# Side-chain requirements of a minibinder against a YbaB/EbfC protein

The target is a YbaB/EbfC DNA-binding family protein from Micromonospora.

Target sequence: MLGRDLDDAERWVADWSASISERAERARRLAERVAELIGSAEAAGGLVEVRVDSGGALVALHLDDRLTGWPAARVEREIMTALRRAQAGLTDRVAAAVADTVGADSETGRAVLDGYDRRFPAPDDGSPGARGAR

Starting minibinder: PRFRVDLSGWSPRDRRVFREGLRRASRFAGRREAFAALAELFGLFDDLANAIAMLAFFELAAERHGRLDESDFEIR

Modelled complex:
Amino acid sequence: MLGRDLDDAERWVADWSASISERAERARRLAERVAELIGSAEAAGGLVEVRVDSGGALVALHLDDRLTGWPAARVEREIMTALRRAQAGLTDRVAAAVADTVGADSETGRAVLDGYDRRFPAPDDGSPGARGAR
Amino acid sequence: PRFRVDLSGWSPRDRRVFREGLRRASRFAGRREAFAALAELFGLFDDLANAIAMLAFFELAAERHGRLDESDFEIR
Repeated sequence: MLGRDLDDAERWVADWSASISERAERARRLAERVAELIGSAEAAGGLVEVRVDSGGALVALHLDDRLTGWPAARVEREIMTALRRAQAGLTDRVAAAVADTVGADSETGRAVLDGYDRRFPAPDDGSPGARGAR
Repeated sequence: PRFRVDLSGWSPRDRRVFREGLRRASRFAGRREAFAALAELFGLFDDLANAIAMLAFFELAAERHGRLDESDFEIR
């Protein structure tokens, strides 16, 4: 009888996918697309580059040698700036994936976009800067 | 159990959030209320791709059974 080894896990995935309705299949495709997303951004005039995965975790950090001699605190601030930019951009990429799969008007699509917007908001959604204030 | 769920690649936090979602969703007879309960947990995931996978999994389970019940799941 089936045990709890690695083959059982693969069989569970296969059995799960074989009974997919159209709505469930679109949601599964969304999950696959989002799992592959990479957000990226730069700071310090391109001397700092960051990549994040779909959950916002740092997966690549590139620092140019021209940063040699900068105060560590300044480099730290530039890294955090790039990280926040990369994370904030994930919502737009997720929105495209939602439109291509479950649809932006779907209950699932709205829940996903709300989740990403809450996790990675644009700088203070009600920010005075967002309205052009100076 | 009718469903075996493999969470072995998920962080300990994401595994706990999934289990909480299953508990919350199982208290509701209707798909819409169960989905709303799951959506409330979305922002608690370390990896939001896992949150989306949770929603996709529950869509499948709801389509096959109409109602979620904790006893229908075996979590690995």

All structures and binding outcomes described here are computed predictions, not measurements.

## The binder's second and third helices

Trial 1 applies F35S+L60F to the starting design. Binder F35, in helix 2, rests against target E107, T108 and A111, while L60, in helix 3, meets target W16, S19 and I20. The pair is predicted to weaken binding, and the starting design remains the running best. No reliable pose emerges; serine may give up too much nonpolar surface, or phenylalanine may crowd its site.

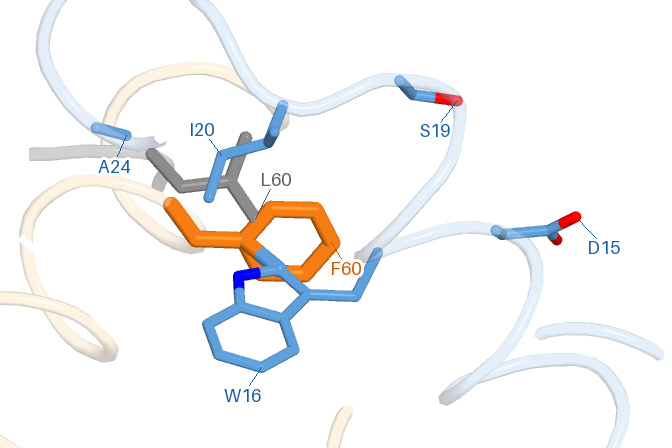
L60F beside target W16, S19 and I20, with the old side chain gray, the new one orange and target residues blue. Throughout, dashed lines are the polar contacts of just the one model drawn; the text counts only contacts that most of the models share.

Trial 2 is F3R+D6Q+L48M. In the binder's first strand, F3 grazes target W12 and D6 has no lasting contact, while L48 in helix 3 lies against target Y116 and R119. Carrying these edits, the binder is probably weaker than the running best. Its placement is uncertain, so no single edit can be blamed.

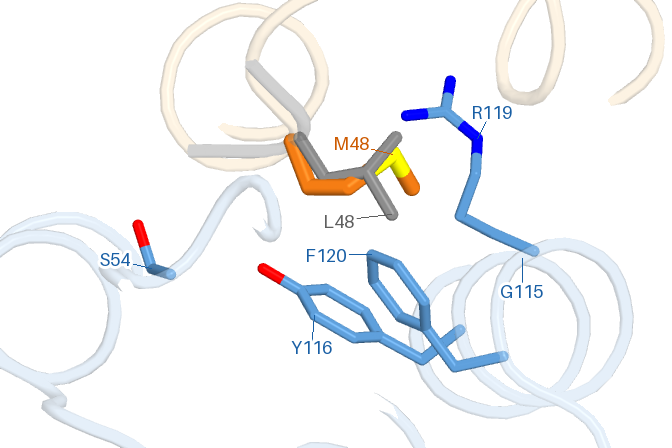
L48M near target G115, Y116 and R119.

Trial 3, F3Y+I52A, pairs that peripheral phenylalanine with binder I52, which nestles among target L30, A31, V34 and V112. It would seem that the pair leaves predicted affinity much lower. The model cannot place the variant with confidence, but alanine would plausibly leave this hydrophobic patch underfilled.

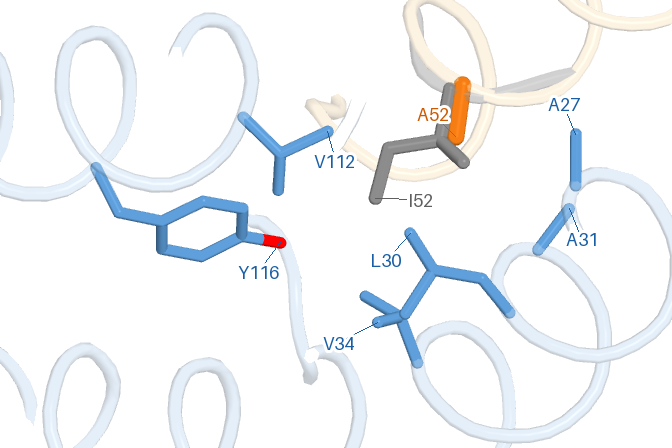
I52A among target L30, A31, V34 and V112.

Trial 4, F3I+I52L+R64N, revisits both positions and adds binder R64, which brushes target D15 and S19. The combination is predicted to weaken binding greatly, again without a dependable pose. Leucine matches isoleucine in size but branches differently, so the patch may select for shape as well as volume, although the other edits could contribute.

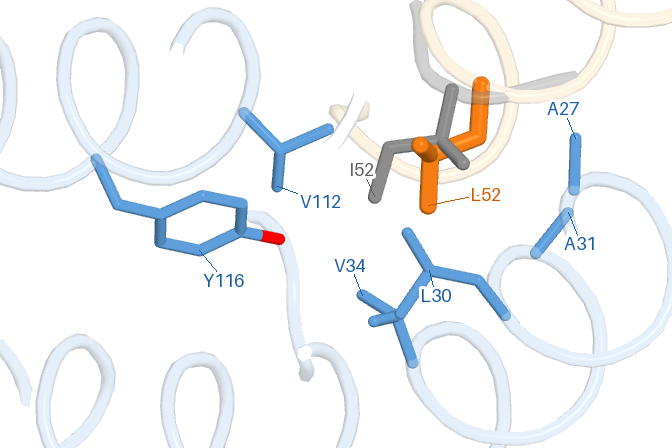
I52L facing target L30, A31, V34 and V112.

Trial 5 is A39S+L60I. Binder A39, in helix 2, makes only glancing contact with target A111, and L60 lies against target W16, S19 and I20. Carrying both edits, the binder is probably stronger than the running best, and it takes that place. The pose shifts: S39 meets target A111 and D114, I60 meets I20 and R23, and binder E59 loses its salt bridge to target R23. A small polar group may suit the neighborhood of D114, and isoleucine the nonpolar stem of R23, but neither edit is tested alone.

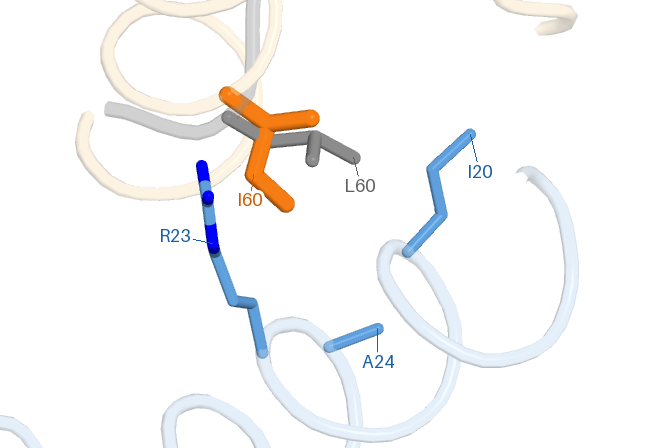
L60I beside target I20, R23 and A24.

## Around target Y116 and the flanks of the interface

Trial 6 applies S39A+L48I+E59N to this new running best. Binder S39 contacts target A111 and D114, L48 leans on Y116, and E59 hydrogen-bonds to T108 and to the backbone of E107 and T108. It would seem that the edits leave predicted affinity far lower. No trustworthy pose is found. Asparagine, shorter and uncharged, may fail to reach the backbone groups at the start of the target helix, a setting that generally suits a carboxylate.

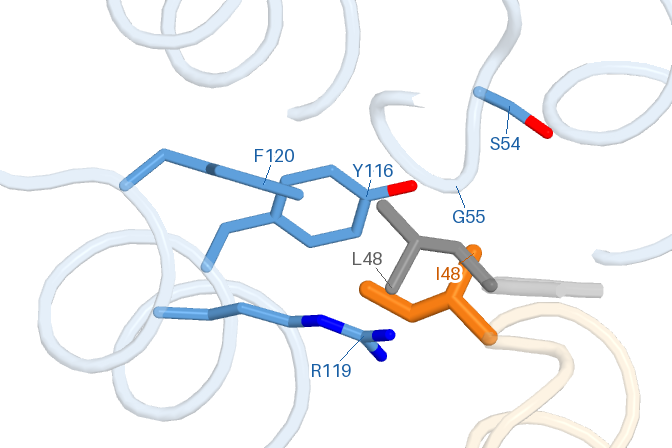
L48I near target S54, G55 and Y116.

Trial 7 is F3L+L48P. In the running best, binder F3 touches target W16 and L48 touches Y116. The pair is predicted to weaken binding. L3 makes no persistent contact, whereas P48 retains Y116 and adds target S54 and G55. Farther along helix 3, binder L55 loses its packing and backbone hydrogen bond with target T108, and E59 its bond to the E107 backbone. Proline may reseat the helix, trading distant anchors for local contacts.

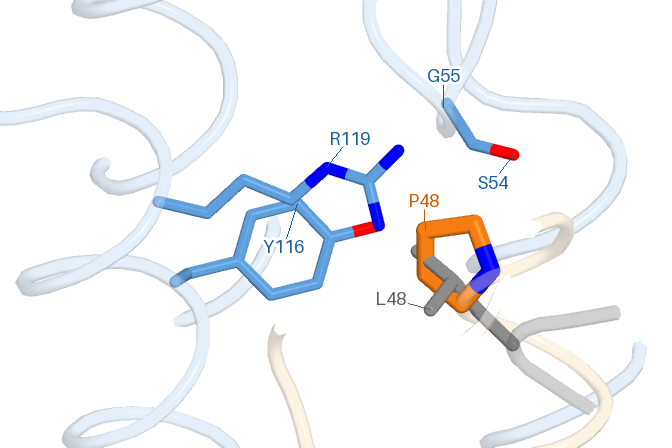
P48, from the edit L48P, with target S54, G55 and Y116.

Trial 8 is A29N+S39G+I60R. Binder A29 sits in a loop without steady target contact, S39 meets target A111 and D114, and I60 meets I20 and R23. Carrying these edits, the binder is probably much weaker than the running best. The pose is unresolved; glycine could loosen helix 2, and arginine could be repelled by target R23.

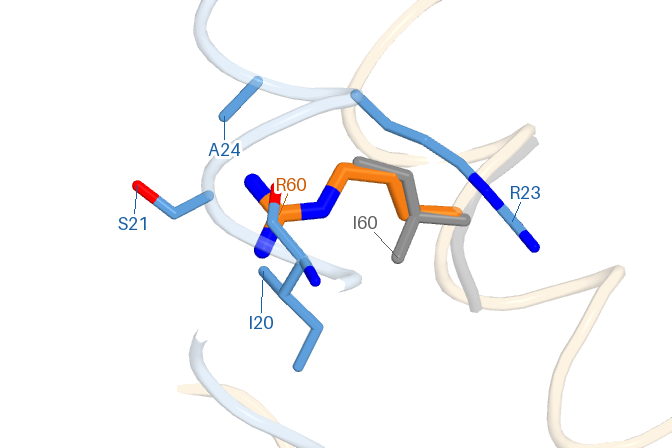
I60R near target I20 and R23.

Trial 9, F35Y+F42Y+L48I, alters three nonpolar binder residues: F35 against target E107, F42 against V112, G115 and Y116, and L48 against Y116. It would seem that the set leaves predicted affinity much lower. No credible arrangement emerges. The close approach of F42 to target G115, which lacks a side chain, may leave little room or bonding opportunity for an added hydroxyl.

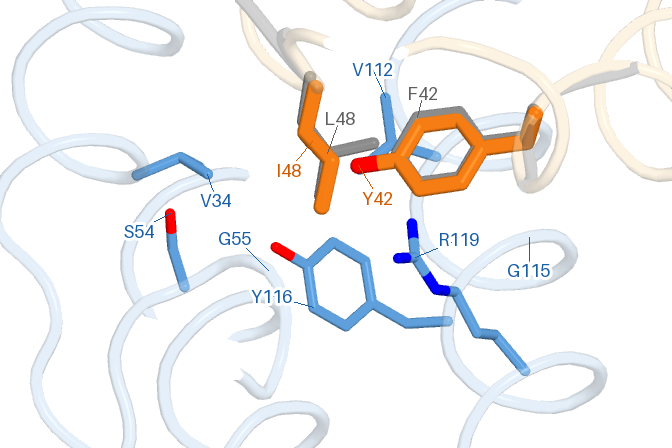
F42Y and L48I around target V112, G115 and Y116.

Trial 10, F42Y+L48M+R64P, changes the same two neighbors of target Y116, along with binder R64, which now has no stable contact. The combination is predicted to weaken binding sharply. Y42 only skims target V112, M48 skims S54, G55, Y116 and R119, and P64 skims W16. Binder R31 gains a salt bridge to target E107 and I52 gains contact with V112, but S39 loses A111 and L55 its packing against T108. Loosened packing probably outweighs the gains, and proline may also distort helix 3.

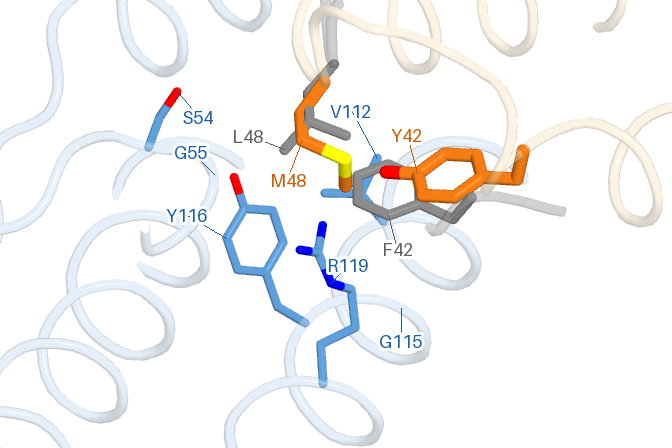
F42Y and L48M near target V112, G115, Y116 and R119.

## The target surface from E107 to R118

Trial 11 is S39E+L55I+A56H. Binder S39 adjoins target A111 and D114. L55 covers target T108, A111 and V112, and both it and A56 form backbone hydrogen bonds to T108. Carrying these edits, the binder is probably far weaker than the running best. Its position is poorly defined; glutamate could be repelled by D114, and histidine could crowd the backbone's close approach to T108.

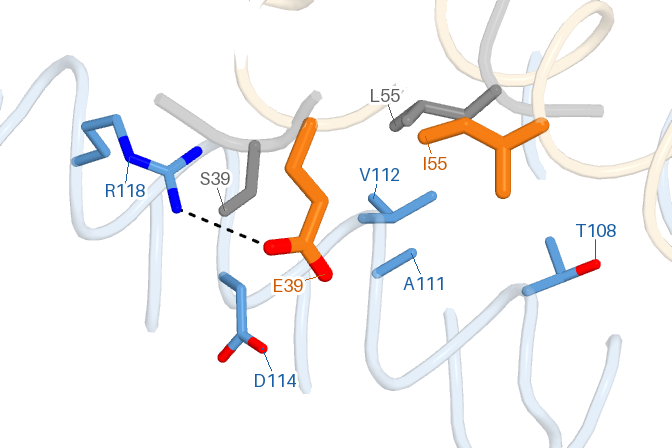
S39E and L55I near target T108, A111, V112 and D114.

Trial 12 is E40Q+L55V+E59L. Binder E40 lightly touches target R118, while L55 and E59 both hydrogen-bond to T108. It would seem that the edits leave predicted affinity far lower, with no settled pose. Leucine cannot make the side-chain hydrogen bonds of E59, and valine offers less reach and less helical stability than L55.

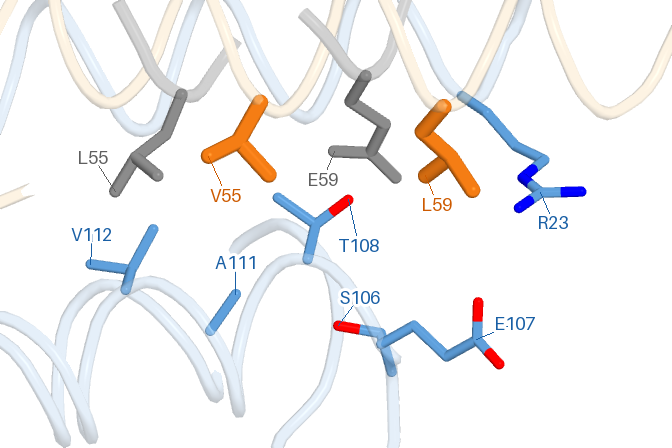
E59L and L55V around target E107, T108 and A111.

Trial 13, F35R+F42M+L55K, replaces binder F35 beside target E107, F42 beside V112, G115 and Y116, and L55 over T108, A111 and V112. The set is predicted to weaken binding severely and yields no convincing complex. Arginine might pair with E107, but lysine would bring charge onto a largely nonpolar surface, and methionine lacks the flat face of F42.

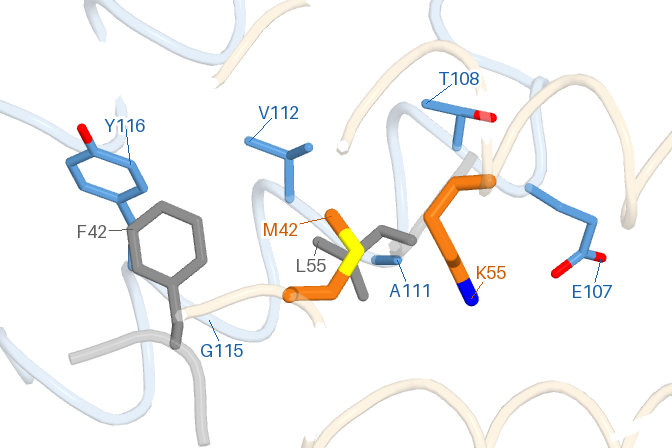
L55K and F42M along target T108, A111, V112 and Y116.

Trial 14 is F3K+F35V+L55Y, at binder positions that touch target W16, E107 and the T108 patch, respectively. Carrying these edits, the binder is probably much weaker than the running best. The model offers no firm placement. Tyrosine may be too bulky at position 55, while the other edits remove two aromatic contacts.

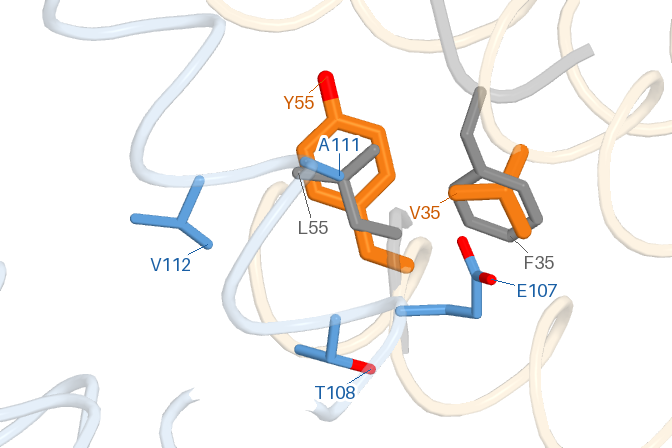
L55Y and F35V near target E107, T108, A111 and V112.

## The two faces of the site, near target D114 and R23

Trial 15 is S39Y+E63Q. Binder S39 sits against target A111 and D114, and E63 forms a salt bridge with target R23. It would seem that the pair leaves predicted affinity much lower. The pose is again in doubt; tyrosine may overfill a tight space, and glutamine gives up the charge that complements R23.

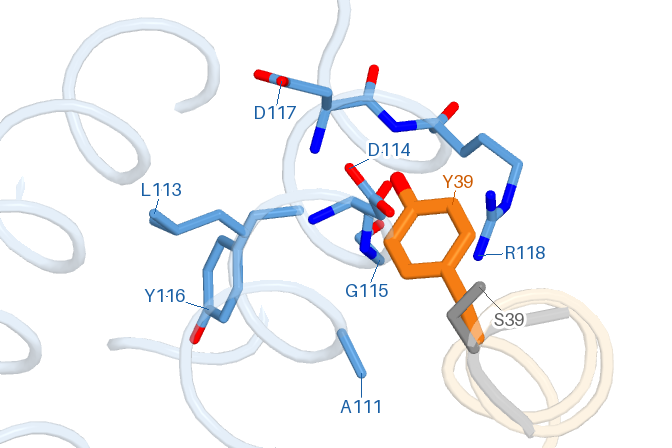
S39Y near target A111, D114 and R118.

Trial 16, A53L+A62L+R64Q, changes three residues of binder helix 3, none of which has a steady target contact. The combination is predicted to improve binding greatly and becomes the running best. L53 now reaches target A31, while L62 and Q64 still make no lasting contact. The pose shifts: binder R31 forms a salt bridge with target E107, F35 meets A111, and the G43 backbone hydrogen-bonds to R119, although S39 loses A111 and L55 loses V112. L53 may extend the hydrophobic surface beside I52, but the other two edits could act through the binder's fold, so the credit cannot be divided.

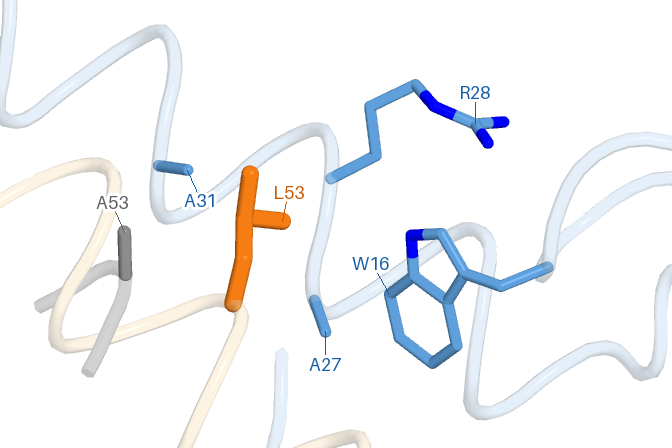
A53L near target A27, R28 and A31.

## What the target asks of a binder

The best design overall carries A39S+L60I from trial 5 and A53L+A62L+R64Q from trial 16. Its interface is modelled with confidence, and its predicted binding is far stronger than that of the starting design.

Final minibinder: PRFRVDLSGWSPRDRRVFREGLRRASRFAGRREAFAALSELFGLFDDLANAILMLAFFEIALEQHGRLDESDFEIR

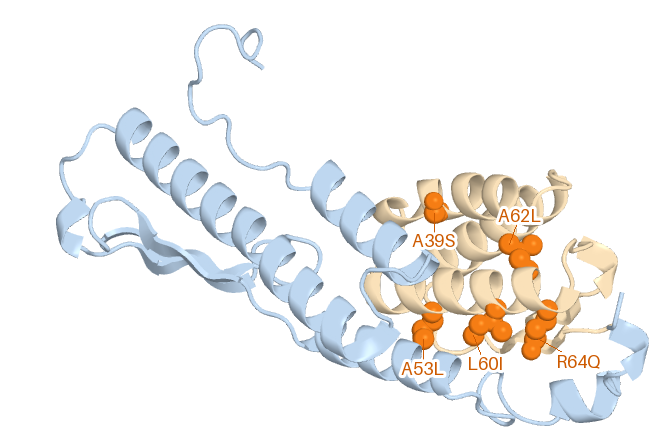
The final complex, with the target pale blue, the binder pale orange and side chains that differ from the start as orange spheres.

Because every trial combines edits, preferences at single positions remain inferences. The predictions favor a closely fitted hydrophobic center: binder I52 among target L30, A31, V34 and V112, L53 on A31, L55 on T108 and A111, and L48 on G55 and Y116. They favor phenylalanine at binder position 42, over target V112, G115 and Y116, and at 35, over E107 and A111. Toward one edge, binder V5, F57 and I60 supply nonpolar cover for target W12 and W16.

Around this center, the predictions favor complementary polar groups. Binder E59 and E63 pair with target R23, and R31 with E107. E59 also hydrogen-bonds to the start of the target helix at E107 and T108, while the binder backbone bonds to T108 through L55 and A56, and to R119 through G43.

The changes to avoid, on these predictions, are bulk, negative charge or glycine at binder position 39, arginine at 60, loss of the glutamates at 59 and 63, and reshaping of the central side chains. Every variant altered at 35, 42, 48, 52 or 55 fares worse, even when the substitution is conservative. The predicted gains come instead from edits that leave those residues intact and adjust the positions around them.